Interviewer: The target is a putative 5-carboxymethyl-2-hydroxymuconate delta-isomerase from Taylorella.

Target sequence: MSECKTVFPVSKPVTIAIHGKEERFPVGRIFCIGRNYQEHAAEMNYEPVDKSQTDPIFFIKSACHVAHSHSQEILRVPYPLGTSNLHHEVELVLAFGKDLDAGESAGAGSGLTKERILDAIYGYAVGLDMTRRDLQSVAKKNGFPWDGAKDFADSVILGELTEKTALANPWMDNVGIKLTVNDEVRQDGVTSDLIWTIDECIAYLAKFYDFKAGDLVMTGTPSGVGPVVRGDKLHGSVEGLQDLRVEYF

Starting nanobody, numbered sequentially like the target: EVQLQASGGGFVQPGGSLRLSCAASGSTSFIFTLGWFRQAPGKEREFVSAIRLGKGPASYYADSVKGRFTISRDNSKNTVYLQMNSLRAEDTATYYCAPWTGRKDGNNPAYWGQGTQVTVSS

Folding the sequences together gives this model.
Amino acid sequence: MSECKTVFPVSKPVTIAIHGKEERFPVGRIFCIGRNYQEHAAEMNYEPVDKSQTDPIFFIKSACHVAHSHSQEILRVPYPLGTSNLHHEVELVLAFGKDLDAGESAGAGSGLTKERILDAIYGYAVGLDMTRRDLQSVAKKNGFPWDGAKDFADSVILGELTEKTALANPWMDNVGIKLTVNDEVRQDGVTSDLIWTIDECIAYLAKFYDFKAGDLVMTGTPSGVGPVVRGDKLHGSVEGLQDLRVEYF
Amino acid sequence: EVQLQASGGGFVQPGGSLRLSCAASGSTSFIFTLGWFRQAPGKEREFVSAIRLGKGPASYYADSVKGRFTISRDNSKNTVYLQMNSLRAEDTATYYCAPWTGRKDGNNPAYWGQGTQVTVSS
């Protein structure tokens, strides 16, 4: 790195805080799983998800679009450009602390045991998968890519990471997840309702990607997504993790 | 914001039973799981049992109490109960209810109300 000459300075890595530690976590790629709760799929007018007939939907958000807040601060976020219908989506986010060798054959996921996957997970955070829903509706109707709806400045809002070793449930596969807007409960779910479990999501993505330390996976959002306007105060929480507080302006 | 009131302690002989109550008042919208903790004199507060208040019910027990204690809730009253059977001398402690964080370190010894004394002696 210090030996590579570049025609302009390399941007500083995006990092997020780790609860109780001085070290920060450097953020790599951000993989996002869509339609991973049946009630959310239903509220979005999708057909019920049948795992035997479909694969998970996924997309990627850029690390340069991360907004990060410590649990004891309210992060102020400007309302994004190009939308009049911004929606919240609270999600459990996992973070890889080790490279995870992808299966060498597509669809096999060979060598990826639950034990290896869990070992590669460093920890978890509360995240918001902020969505320009008006742009998404147009993209869905016309069969267009979702990048405009999903991947924009401050579109992935992350709280502090909690190390996996600090959690009573290191899989986080049966914990509460909640979001309020202006102290009113909007999303209220449990991760045992995930259609594809964390290990299933990772096994699927591993057909297409080698995971690196720093990569994140946003695991889906429960029902109750809805609009955010300027002045709204969002409070996201997941059992075991540090809360995330955001105010739009 | 939330007040938690533990009650139901007392004196009991080994092998006896007690039922503790934890009544919550105020806002519980940010509490996923309510836990029972205990602290014997000269010892650190330890986790006993916990129960999810919201969606997806779940109950948790420390190994030392599994099979002897049962946690339950009354959703209509925001009250959690701990039925303690087959009590042993080592169960003697002040019992507290508090939000359970979901982390291994549990809650710090913070007061969410006064605890309730359980004394098991022959």

Designer: Every structure and binding outcome here is computed rather than measured.

Interviewer: The first mutant has asparagine in place of Gly56, a CDR2 residue that grazes the target's Val190. Which way does binding move?

Designer: Downward, in the prediction. Asn56 rests on Val190 and hydrogen-bonds to the target's Asp193, but the binder loses the salt bridges from Arg52 to Glu239 and from Lys55 to Asp193. The new contacts seem a poor trade, so the starting sequence remains the working design.

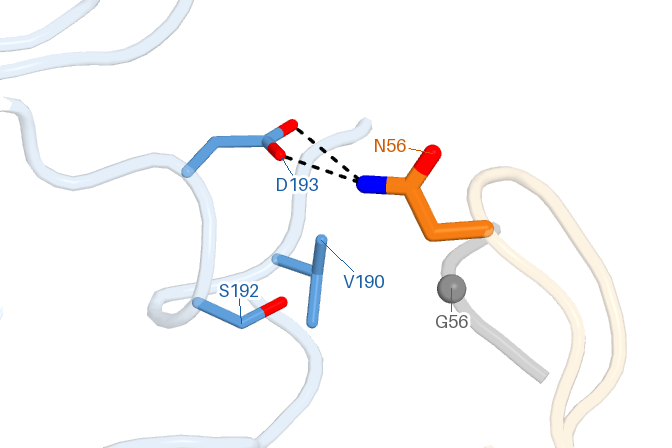
Asparagine in place of Gly56 near Val190, Ser192 and Asp193, with the old side chain gray, the new one orange and target residues blue. Dashes in these pictures mark polar contacts in a single prediction; the description keeps to bonds found in a majority of the models.

Interviewer: Take leucine in place of Gly56, with threonine in place of CDR3's Gly102, whose backbone hydrogen-bonds to that of the target's Ala168. Is this worse at binding than the working design?

Designer: Yes, it's predicted to be far worse, with no reliable placement on the target. Either glycine may provide room or backbone flexibility, but I can't separate their effects. Both stay.

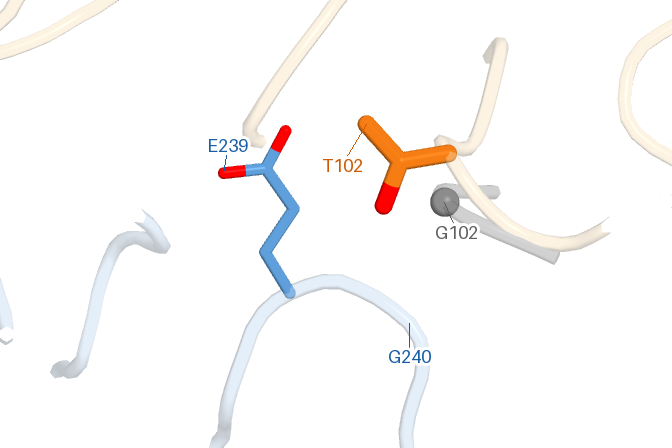
Threonine in place of Gly102, with the target's Glu239 and Gly240.

Interviewer: In CDR1, Thr33 hydrogen-bonds to the target's Glu239. Does serine in place of Thr33 lose affinity?

Designer: No, it gains predicted affinity and joins the working design. Serine keeps the hydroxyl and the bond while shedding a methyl group. The binder's Lys55 also trades its Asp193 salt bridge for contact with the target's Val190 and a bond to the Asp188 backbone. Perhaps the smaller residue lets the loops settle more comfortably.

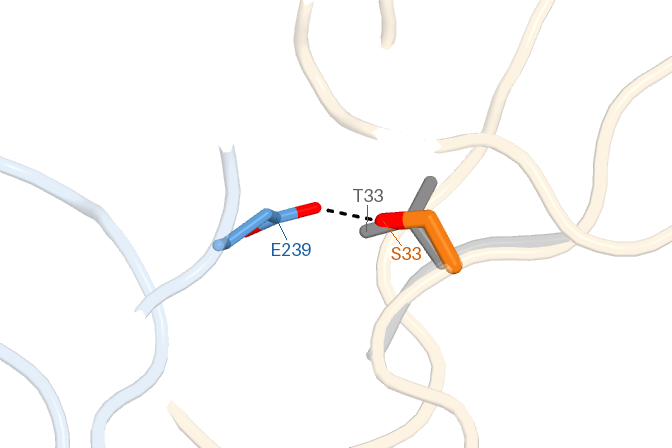
Serine in place of Thr33, beside the target's Glu239.

Interviewer: Neighbouring Phe32 lies across the target's Gly176, Ile177, Lys178, Ser237, Val238 and Glu239. Does serine in place of Phe32 improve binding?

Designer: No, it makes predicted binding much worse, and no convincing complex emerges. The ring covers a broad patch of strand and loop, which a small polar side chain probably cannot do. Phe32 stays.

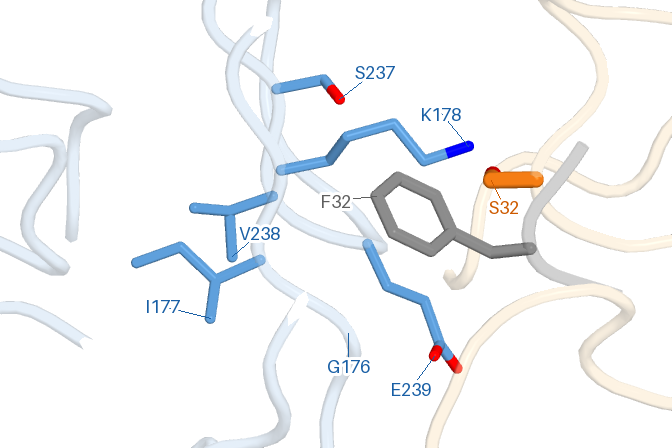
Serine in place of Phe32, with target residues Gly176 to Lys178 and Ser237 to Glu239.

Interviewer: CDR2's Arg52 hydrogen-bonds to the target's Asn174, rests on Val175 and forms a salt bridge with Glu239. Is binding worse or better with tyrosine in place of Arg52, plus glutamate in place of Gly102, the Ala168 partner?

Designer: Much worse, as modelled, and the binding arrangement is uncertain. The pair removes a positive charge and adds a negative one near the target's Glu239. Either could hurt, as could the bulk at 102. Neither is kept.

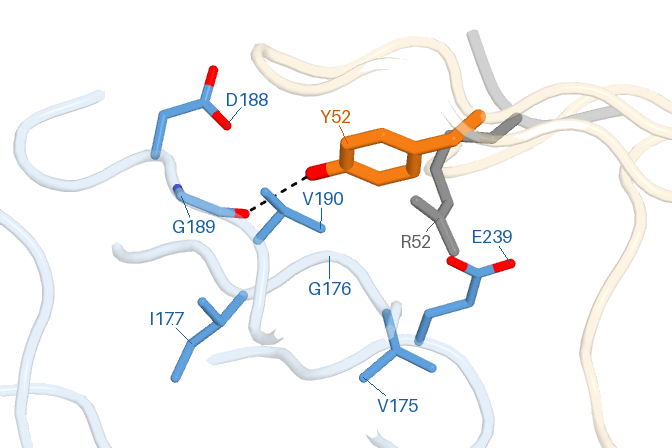
Tyrosine in place of Arg52, with target residues including Val175, Val190 and Glu239.

Interviewer: CDR1's Phe30 now brushes the target's Lys178, Thr180 and Asp183, while Gly56 skims Asn174, Val190 and Ser192. What direction does binding take with leucine in place of Phe30 and arginine in place of Gly56?

Designer: Steeply downward, by prediction, with no dependable structure to inspect. Losing the ring or crowding the CDR2 loop might be responsible, but such light contacts don't explain much. The working design is unchanged.

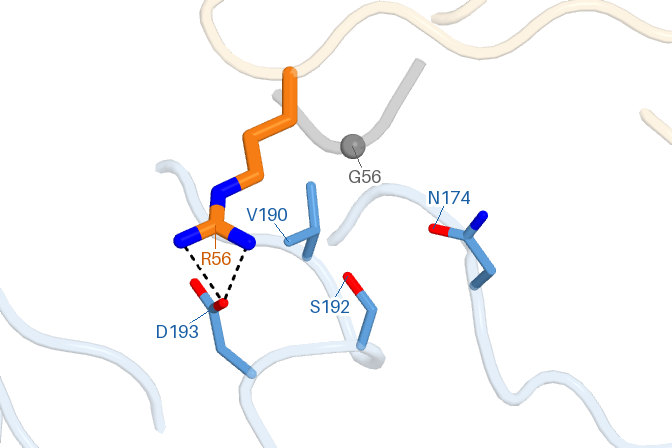
Arginine in place of Gly56, near the target's Asn174, Val190, Ser192 and Asp193.

Interviewer: Consider lysine in place of Ser29 and aspartate in place of Pro57. In CDR1, the Ser29 backbone bonds to the target's Lys178, and in CDR2, Pro57 hardly reaches Asn174. Is this mutant a worse binder?

Designer: No, it's predicted to be better, and both mutations carry forward. Lys29 keeps the backbone bond, lies against the target's Val185 and hydrogen-bonds to the Asp183 backbone. Asp57 bonds to Asn174 through its own backbone, although Arg52 loses its bond to that asparagine's side chain. Lysine adds reach, and replacing proline frees a backbone NH, so either could contribute.

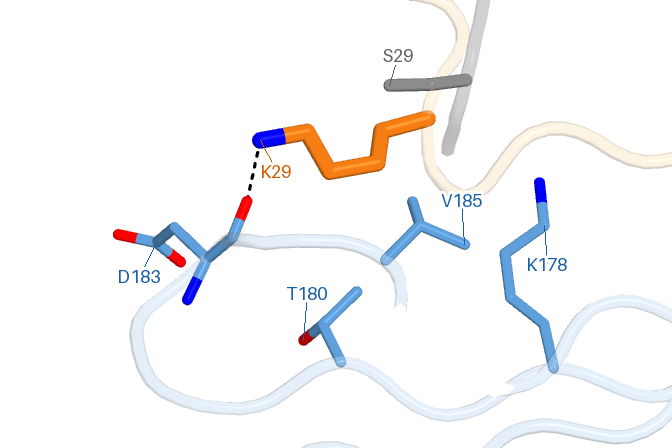
Lysine in place of Ser29, with the target's Lys178, Thr180, Asp183 and Val185.

Interviewer: Now take tyrosine in place of Lys29, which has those contacts, and leucine in place of Phe32, on its patch between the target's Lys178 and Glu239. Is affinity lost?

Designer: Yes, a great deal of predicted affinity, and the binder finds no clear position. Leucine is hydrophobic but lacks a flat face, and tyrosine lacks lysine's flexibility and charge. The loss may come from either, and both are dropped.

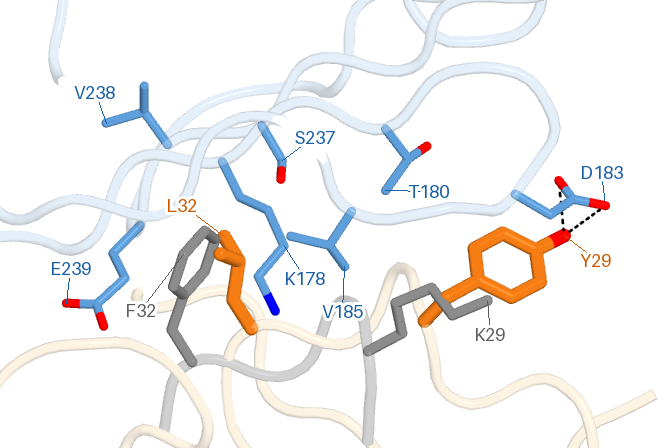
Leucine in place of Phe32 and tyrosine in place of Lys29, with target residues including Lys178, Asp183, Val185 and Glu239.

Interviewer: Arg52 still pairs with the target's Glu239 and touches Asn174 and Val175. CDR3's Arg103 lies on the target's Gly240 and bonds to its backbone. Do asparagine in place of Arg52 and glutamine in place of Arg103 improve binding?

Designer: No, computed binding is worse. Asn52 offers Glu239 a hydrogen bond instead of a salt bridge and loses the other contacts. Gln103 keeps the Gly240 bond but not the packing. Shorter, neutral side chains appear to do only part of the job, though I can't divide the cost. Both arginines remain.

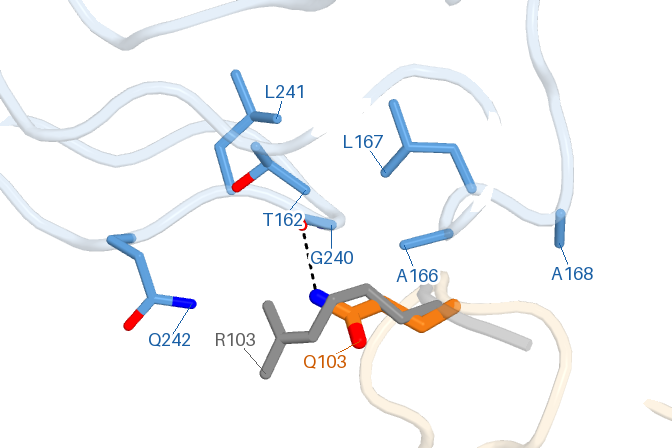
Glutamine in place of Arg103, with target residues including Ala166, Gly240 and Gln242.

Interviewer: CDR3's Thr101 also bonds to the target's Gly240, backbone to backbone. Is binding worse or better with glycine in place of Thr101 and lysine in place of Arg103?

Designer: Worse, the prediction says, so neither carries forward. Gly101 preserves the backbone bond, while Lys103 leaves Gly240 to touch the target's Ala166 and hydrogen-bond to Gln242. Positive charge alone may not replace arginine's flat tip, or glycine may loosen the loop.

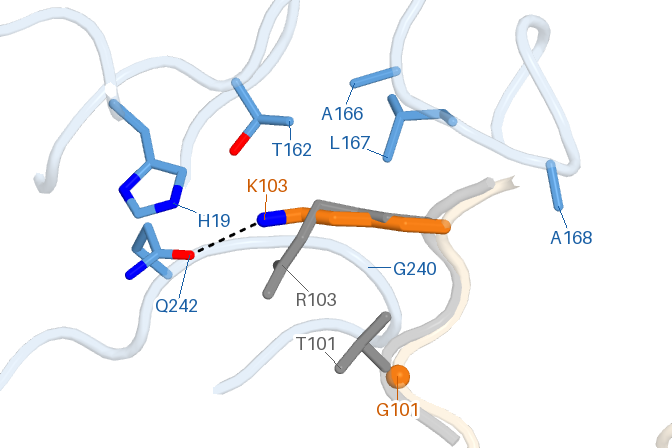
Lysine in place of Arg103 and glycine in place of Thr101, with target residues including Ala166, Gly240 and Gln242.

Interviewer: Phe30 now rests on the target's Thr180 and His235, and CDR2's Leu53 has no lasting target contact. Which way does binding go with tyrosine in place of Phe30 and isoleucine in place of Leu53?

Designer: Upward, as computed, and both enter the working design. Tyr30 keeps the packing and adds hydrogen bonds to the target's Thr180 and Asp183. Ile53 still makes no regular contact, and Lys55 loses its Asp188 bond. A hydroxyl-bearing ring plausibly suits this polar patch, but an indirect contribution from isoleucine remains possible.

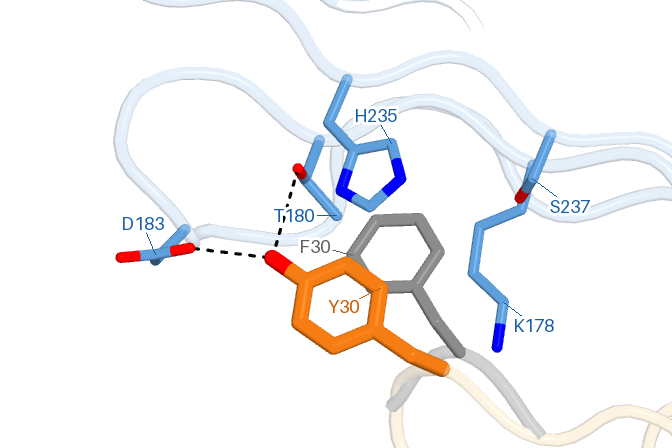
Tyrosine in place of Phe30, with target residues including Thr180, Asp183 and His235.

Interviewer: What about serine in place of Ala58, which grazes the target's Asn174 from CDR2, and phenylalanine in place of Gly102, still bonded to Ala168? Is that worse than the working design?

Designer: Yes, far worse in the prediction, and both are discarded. Ser58 remains at the margin. Phe102 keeps the backbone bond and presses against target residues including Leu167, Met172, Val175, Glu239 and Gly240. Those added contacts don't explain the loss, though fitting the ring might strain the loop.

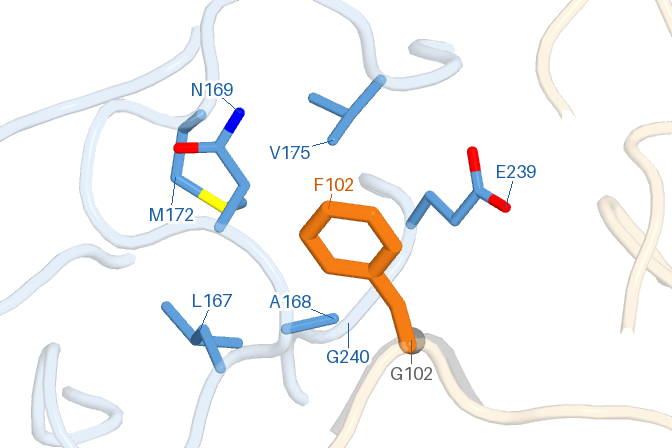
Phenylalanine in place of Gly102, with target residues including Leu167, Met172, Val175 and Glu239.

Interviewer: Does glycine in place of Tyr30, with serine in place of Gly102, lose affinity? The tyrosine engages the target's Thr180, Asp183 and His235, and Gly102 holds Ala168.

Designer: Yes, predicted affinity falls sharply, and no trustworthy complex forms. Removing the ring sacrifices its packing and hydrogen bonds, so I can't tell whether serine alone would be tolerated at 102. The working design stands.

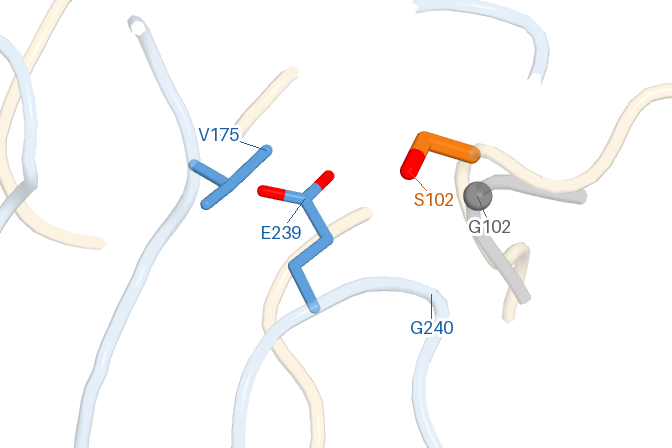
Serine in place of Gly102, near the target's Val175, Glu239 and Gly240.

Interviewer: Phe32 covers its usual patch, and CDR3's Trp100 leans on the target's Ala168. Do threonine in place of Phe32 and asparagine in place of Trp100 improve binding?

Designer: No, modelled binding is worse, and neither is kept. Thr32 reaches only the target's Lys178, Ser237 and Glu239, while Asn100 hydrogen-bonds to Asp243. CDR1 also rearranges, with Tyr30 leaving the target's Thr180 for Ser237 and Asp243. Lost aromatic packing is a likely cause. The new polar contacts may explain why this drop is milder than in the other Phe32 mutants.

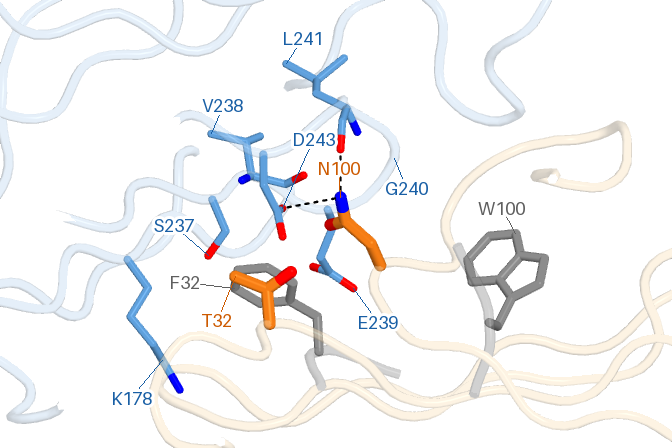
Threonine in place of Phe32 and asparagine in place of Trp100, with target residues including Lys178, Ser237, Glu239 and Asp243.

Interviewer: Is binding worse or better with only valine in place of Gly102, the backbone partner of the target's Ala168?

Designer: Far worse, by prediction. Val102 keeps that bond and touches the target's Glu239. But Thr101 swaps its backbone-to-backbone bond with Gly240 for side-chain contacts, and the binder's Trp100 and Tyr60 come off Ala168. This suggests that a side chain here disturbs how CDR3 sits, which fits the losses in every mutant at 102. Glycine stays.

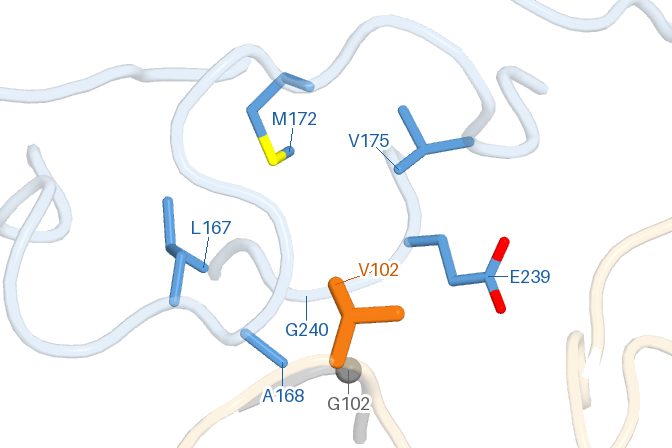
Valine in place of Gly102, with target residues including Ala168, Val175, Glu239 and Gly240.

Interviewer: Which design comes out best overall?

Designer: The one carrying Lys29, Tyr30, Ser33, Ile53 and Asp57. It is predicted to bind far better than the start, with a confidently modelled interface.

Its sequence is: EVQLQASGGGFVQPGGSLRLSCAASGSTKYIFSLGWFRQAPGKEREFVSAIRIGKGDASYYADSVKGRFTISRDNSKNTVYLQMNSLRAEDTATYYCAPWTGRKDGNNPAYWGQGTQVTVSS

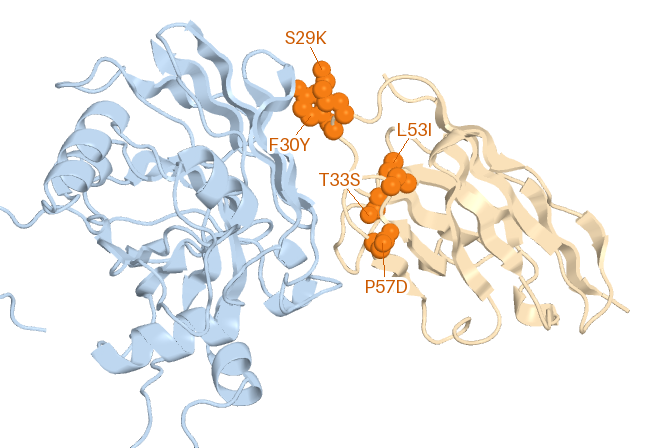
The final complex, with the target pale blue, the binder pale orange and side chains that differ from the start as orange spheres.

Interviewer: What does this target want from a binder?

Designer: In CDR1, the predictions favor phenylalanine at 32, spread between the target's Lys178 and Glu239, and a small hydroxyl side chain at 33 to bond with Glu239. They also favor tyrosine at 30, facing Thr180, Asp183 and His235, and long, flexible lysine at 29, reaching Val185, though each arrived with another mutation.

In CDR2, they favor arginine at 52 to pair with the target's Glu239, glycine at 56, and a backbone at 57 free to bond with Asn174. In CDR3, they favor backbone bonds from 101, 102 and 104 to the target's Gly240, Ala168 and Ala166 respectively, with Trp100 and Arg103 packing alongside.

The clearest things to avoid are shrinking Phe32 and replacing Gly102 or Gly56. Extra contacts are not enough: the mutants with asparagine at 56 or valine at 102 make new ones, yet disturb existing ones and lose predicted affinity.